The surface that this binder covers on the GIY-YIG domain of UvrABC system protein C, from Leptospira interrogans serogroup Icterohaemorrhagiae serovar Lai, spans short helices, strands and the loops between them. It mixes aromatic and aliphatic side chains with charged ones. The binder is a helical minibinder of 81 residues. All structures and binding outcomes here come from computed models, and none is measured.

Target sequence: ASPGCYLWKSKKGEVLYVGKAKNLDKRVRSYLKENHPDVKTKVLQREIFDLDWIATGTEKEALILEATLIKKHNPRFNV

Starting binder: SAEARAKLEAVSEIVIAEMAEELGVEERLMSILLDAIVRRKPSEYLAMSPAEQRRRMRRDLKKVYESLLAAIKSGLDDDDR

Co-folded model of the target and the binder:
């Protein structure tokens, strides 16, 4: 598994959130162990349609890519 | 074996389609998540019957999807912290 960035996208292709992971597989599997209380995710659930992943060679490249994507898309759900 | 992995992939394709329809999302989203779940520990699934594989994959995929939505809402879905 490689480092990289993931992009949550709407049905119309808008980038809604950009995240970074050092190892996507490990990050995804960590959610199997989490217990999240039912929070107000309904708005996000109605807008999320697709997910893209962009692998990088290094964690530093993923950090730079994340910053670049956030500046480019100004995703509504990144703070 | 190659045969066992091919059968696992066939079940995975079925689960991806079912969950994408149920959750109202693109199949690629489900594919990325399920691949990450299965690829990390394929031996967990290879020992199961196809019916058990399907049930387990569906449960795991839904849990990961819901946890990711919760983490994104909180603004803390970043593993370098």

In the starting model, binder helix 2 lies against target Val28 and Leu51, while helix 4 covers target Trp8, Tyr31, Leu32 and Leu44. Binder loops reach target Phe49 and Arg27. Each mutant is compared with the reference, the best design so far, which at first is the starting binder.

Binding after the binder edits Lys41 to Gln and Lys73 to Asp is predicted to deteriorate. Lys41 has no lasting partner in the reference, whereas Lys73, in helix 4, rests against target Val39 and Lys40 and hydrogen bonds to the latter's backbone. Aspartate is shorter and opposite in charge, but the mutant cannot be placed reliably on the target, so the cause remains open.

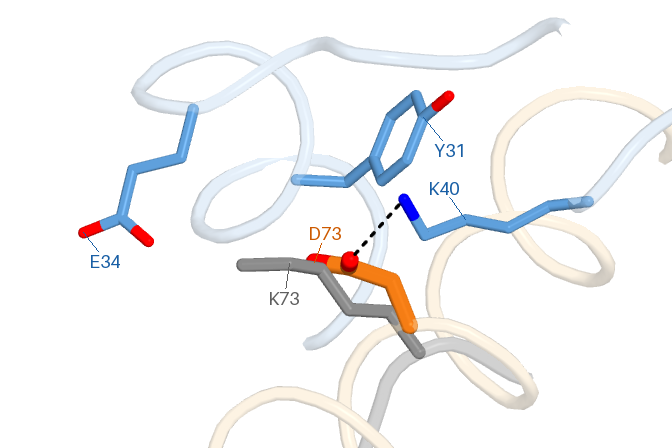
Binder Lys73 to Asp, with the old binder overlaid on the new pose, the old side chain gray, the new one orange, and target Tyr31, Glu34 and Lys40 blue. These views use one predicted model apiece and draw its polar contacts as dashes; the text counts only contacts that most of the models share.

With Leu29 to Ala and Leu69 to Val, predicted binding holds roughly steady. In the reference, binder Leu29 in helix 2 touches target Trp8, Asp50 and Leu51, and binder Leu69 in helix 4 meets target Thr41, Leu44, Gln45 and Ile48. Both edits trim a nonpolar side chain. The mutant's placement is too uncertain to assign new contacts, and the reference stays.

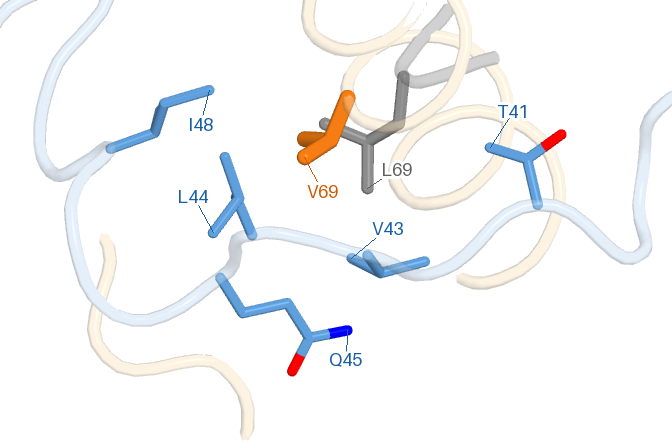
Binder Leu69 to Val, with target Thr41, Val43, Leu44, Gln45 and Ile48.

When Ala36 to Gly is paired with Leu76 to Asp, modelled binding suffers badly. Binder Ala36 sits against target Asp25 and Val28, while Leu76, in a binder loop, makes no consistent contact. Glycine removes a methyl group and tends to loosen helices, and aspartate adds charge to an already acidic tail. Either could contribute, but there is no dependable bound model to consult.

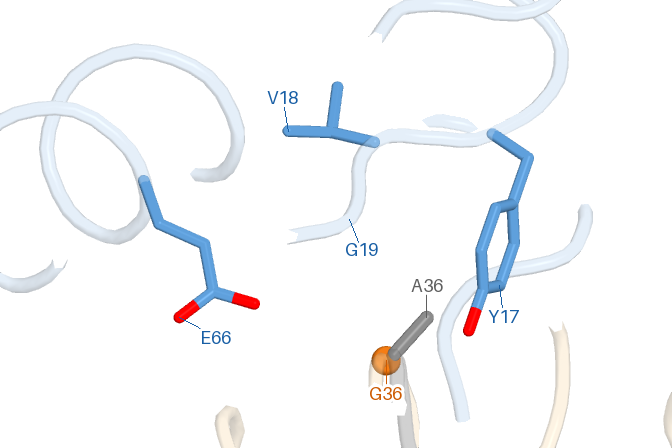
Binder Ala36 to Gly, with the old binder overlaid on the new pose, and target Tyr17, Val18, Gly19 and Glu66.

Adding Ile37 to Tyr and Ile72 to Asp to the binder is expected to make binding much weaker. Binder Ile37 touches target Val28, and binder Ile72 nestles among target Trp8, Tyr17 and Leu44. Burying a carboxylate in such nonpolar surroundings is usually costly. That is a plausible cause, although the tyrosine may share the blame and the mutant's position is unresolved.

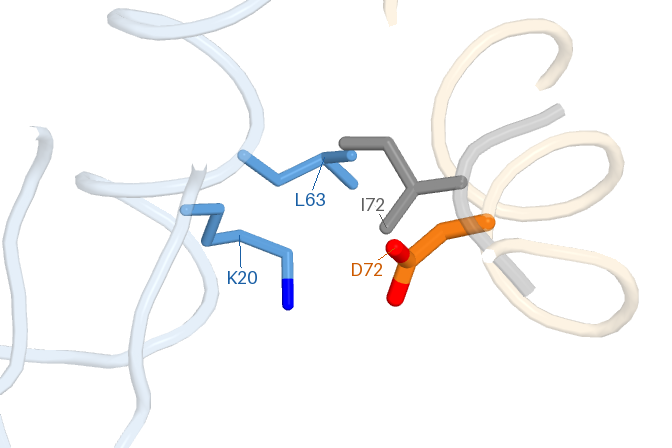
Binder Ile72 to Asp, with the old binder overlaid on the new pose, and target Lys20 and Leu63.

What Arg28 to Lys, Ile37 to Trp and Asp78 to Glu do to predicted binding is weaken it. In the reference, binder Arg28 forms salt bridges with target Asp50 and Asp52, and binder Asp78 only grazes target Lys20 and Arg27. Both replacements keep the charge but alter its reach, while tryptophan puts a large ring where isoleucine meets target Val28. Without a trustworthy pose, contacts cannot explain the loss.

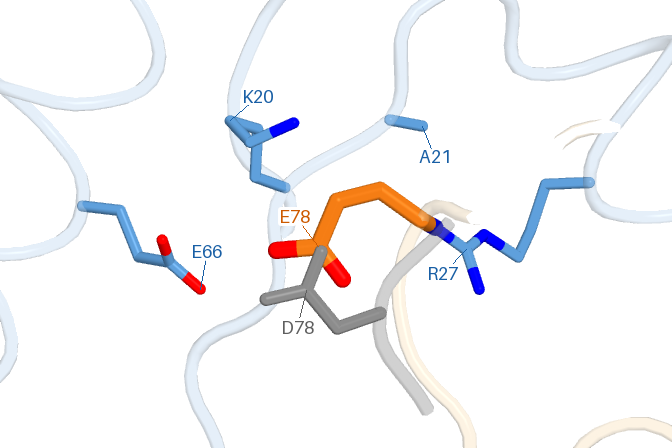
Binder Asp78 to Glu, with target Lys20, Ala21, Arg27 and Glu66.

Binding after Leu68 to Ser and Leu69 to Val is predicted to improve greatly. These helix 4 neighbours keep their partners: Ser68 lies against target Trp8 and Tyr31, and binder Val69 against target Thr41, Leu44, Gln45 and Ile48. Binder Lys63, Lys73 and Asp79 even lose hydrogen bonds to the target backbone, so the contacts alone do not explain the gain. Smaller side chains may let the helix seat more comfortably. Since Val69 brought no clear gain alongside Ala29, serine is the likelier contributor, though it is not tested alone. Both edits enter the new reference.

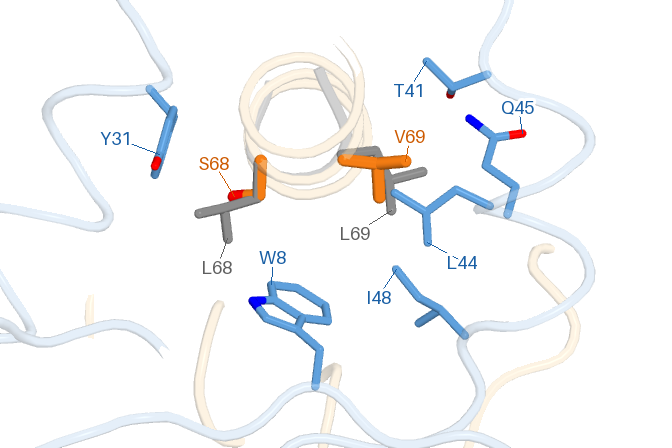
Binder Leu68 to Ser and Leu69 to Val, with target Trp8, Tyr31, Thr41, Leu44, Gln45 and Ile48.

With Ile37 to Met, Ser68 to Leu and Leu76 to Val, computed binding weakens sharply. Binder Met37 keeps a backbone hydrogen bond to target Arg29 but loses target Val28. Binder position 76 trades contact with target Phe77 for a glancing approach to target Arg27. The restored leucine still meets target Trp8 and Tyr31, yet binder Leu29 and Leu33 both lose target Leu51. This fits the idea that bulk at position 68 disturbs seating, although the other edits may also matter.

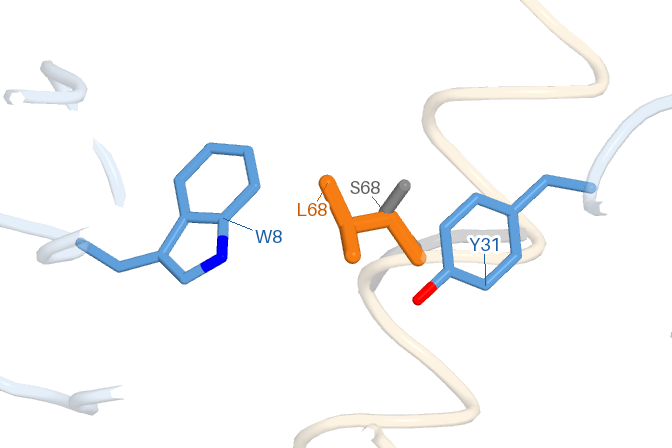
Binder Ser68 to Leu, with target Trp8 and Tyr31.

When Glu26 to Ser, Lys41 to Tyr and Lys73 to Ala are combined, predicted binding improves. Binder Ser26 keeps the backbone pairing with target Phe49 and adds hydrogen bonds to that backbone and to target Asp50, previously next to the glutamate. Binder Lys41 sits near the like charge of target Arg29, whereas tyrosine lies against that arginine and hydrogen bonds to target Asp25. Binder position 73 is marginal before and after. Relief of charge repulsion in two loops may explain the gain, and all three edits are carried forward.

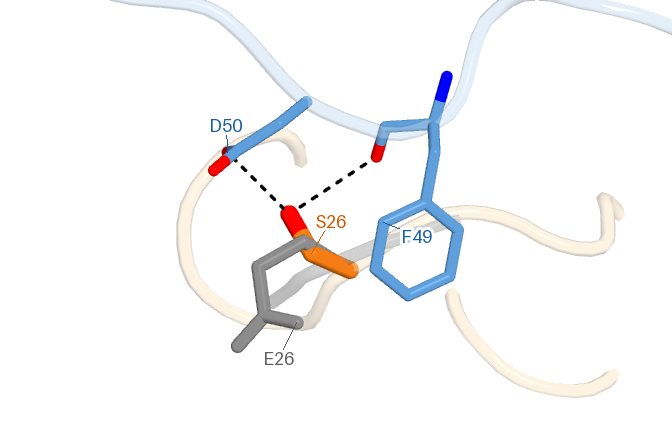
Binder Glu26 to Ser, with target Phe49 and Asp50.

Adding Leu29 to Ala, Arg40 to Ala and Tyr41 to Pro is expected to make little difference to binding. Binder Ala29 retains target Asp50 and Leu51 but no longer reaches target Trp8. Binder positions 40 and 41 give up their salt bridge and hydrogen bond to target Asp25 and only brush target Arg29. Binder Arg39 takes over the salt bridge, perhaps offsetting these losses. The reference is unchanged.

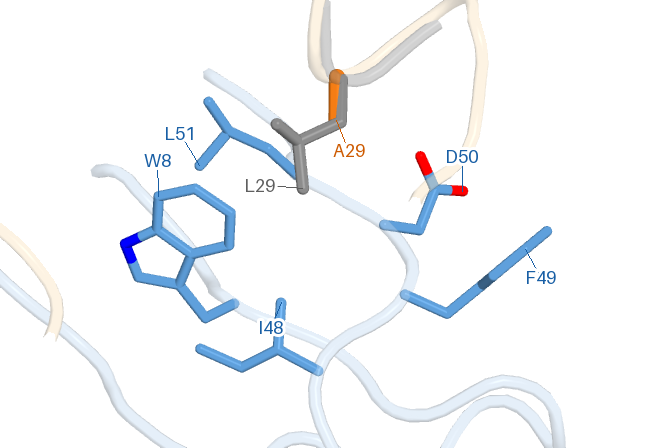
Binder Leu29 to Ala, with target Trp8, Ile48, Phe49, Asp50 and Leu51.

What Leu29 to Ala and Arg40 to Ala do by themselves is strengthen predicted binding. Binder Ala29 again touches target Asp50 and Leu51, and binder Arg39 again pairs with target Asp25. This time binder Ala40 stays against that aspartate, and its backbone hydrogen bonds to target Arg29. The previous mutant differs only in having proline for tyrosine at binder position 41, so that substitution evidently cancels the benefit, perhaps by constraining the backbone just after helix 2. Both alanines join the reference, with their separate contributions unknown.

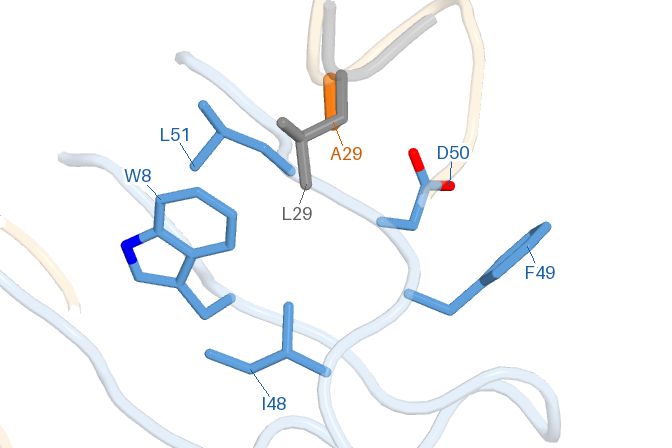
Binder Leu29 to Ala, with target Trp8, Ile48, Phe49, Asp50 and Leu51.

Binding after Ile32 to Phe and Asp60 to Val is predicted to deteriorate. Binder Ile32 lies along the target strand at Leu51, Asp52 and Trp53, and phenylalanine exchanges the aspartate contact for one with target Val28. Binder Ile37 loses that valine and binder Ala36 loses target Leu24, suggesting that the ring shifts helix 2. Binder position 60 touches target Leu32 either way, but removing its charge could also matter.

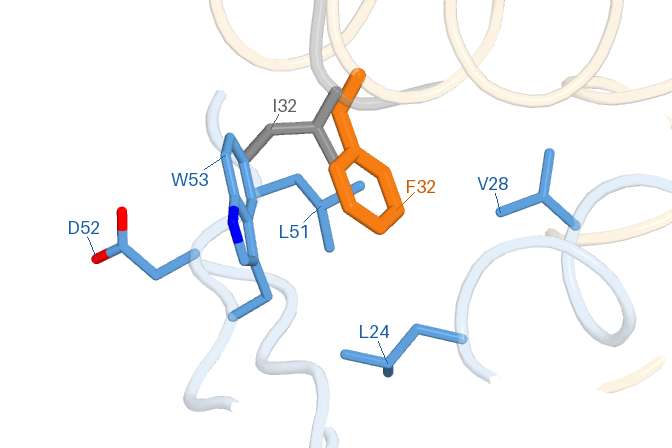
Binder Ile32 to Phe, with target Leu24, Val28, Leu51, Asp52 and Trp53.

With Ala17 to Pro and Tyr41 to Ala, modelled binding holds about steady. Binder position 17, in helix 1, makes no persistent target contact in either form. Binder Tyr41 rests on target Arg29 and Leu32, whereas alanine scarcely reaches the arginine, which gains a salt bridge with binder Glu44. The ring thus seems dispensable, and the earlier cost of Pro41 more likely reflects proline itself. Neither edit is kept.

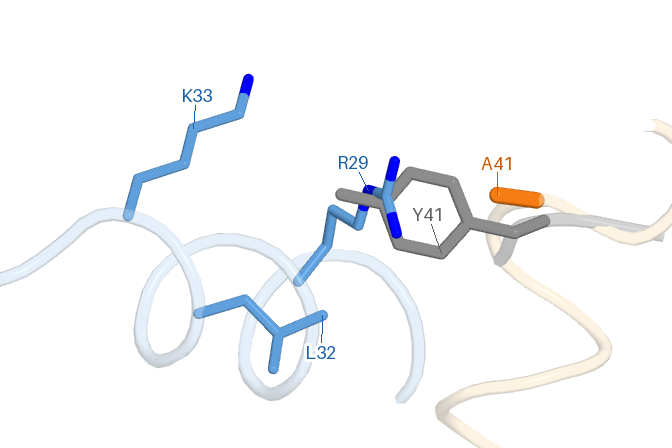
Binder Tyr41 to Ala, with target Arg29, Leu32 and Lys33.

When Arg39 to Asn accompanies Lys63 to Met, predicted binding suffers. The short, neutral asparagine loses the salt bridge with target Asp25 and hardly reaches it, and binder Ala40 also loses that aspartate and its hydrogen bond to target Arg29. Binder Met63 keeps the lysine's contact with target Leu32 and adds target His36. The missing charge pair is the more apparent cause, though the edits are not separated.

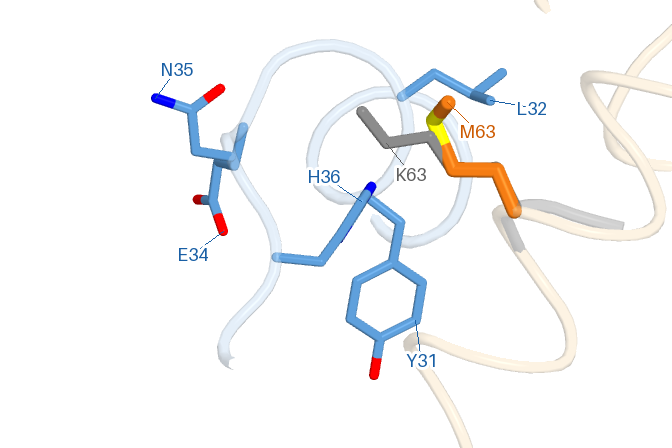
Binder Lys63 to Met, with target Tyr31, Leu32, Glu34, Asn35 and His36.

Adding Arg28 to Ala and Ala36 to Asn is expected to leave binding much the same. Binder position 28 loses its salt bridge with target Asp52 and its hydrogen bond to the backbone of target Leu51. Binder Asn36 keeps target Leu24 and Val28 and hydrogen bonds to the backbone of target Asp25, although that aspartate's salt bridge with binder Arg39 disappears. Gains and losses may balance, and the reference stands.

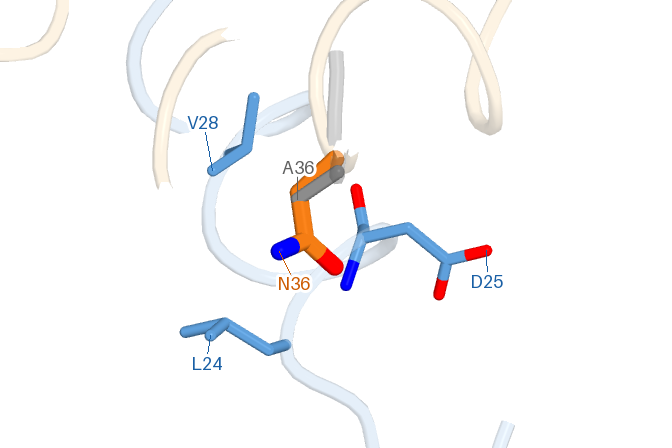
Binder Ala36 to Asn, with target Leu24, Asp25 and Val28.

The best design overall carries Glu26 to Ser, Leu29 to Ala, Arg40 to Ala, Lys41 to Tyr, Leu68 to Ser, Leu69 to Val and Lys73 to Ala. It is predicted to bind far better than the start, and its interface is modelled with confidence.

Final binder: SAEARAKLEAVSEIVIAEMAEELGVSERAMSILLDAIVRAYPSEYLAMSPAEQRRRMRRDLKKVYESSVAAIASGLDDDDR

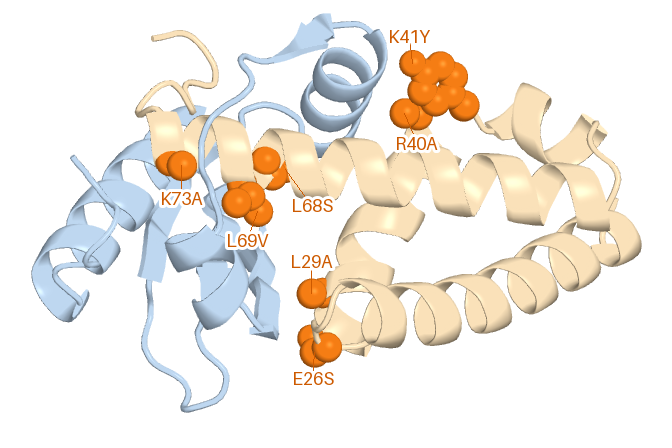
The whole final complex, with the target pale blue, the binder pale orange and the side chains that differ from the start as orange spheres.

Against this target, the predictions favor a nonpolar centre built from modest side chains. On helix 2, binder Ala29, Ile32, Leu33, Ala36 and Ile37 cover the patch around target Val28 and Leu51. On helix 4, binder Val64, Tyr65, Val69 and Ile72 cover target Trp8, Tyr31, Leu32 and Leu44, and designs with serine at binder position 68 fare better than those with leucine. Around this centre, they favor complementary polar groups: binder Ser26 at target Phe49 and Asp50, a binder arginine at target Asp25, and binder Asp77 and Asp79 at target Arg27. Binder position 41 accepts tyrosine or alanine, but proline is best avoided there. Less certainly, because the edits come in groups, the predictions discourage like charges beside target Arg29 and Asp50, large rings at binder positions 32 and 37, glycine at 36, and a carboxylate at 72.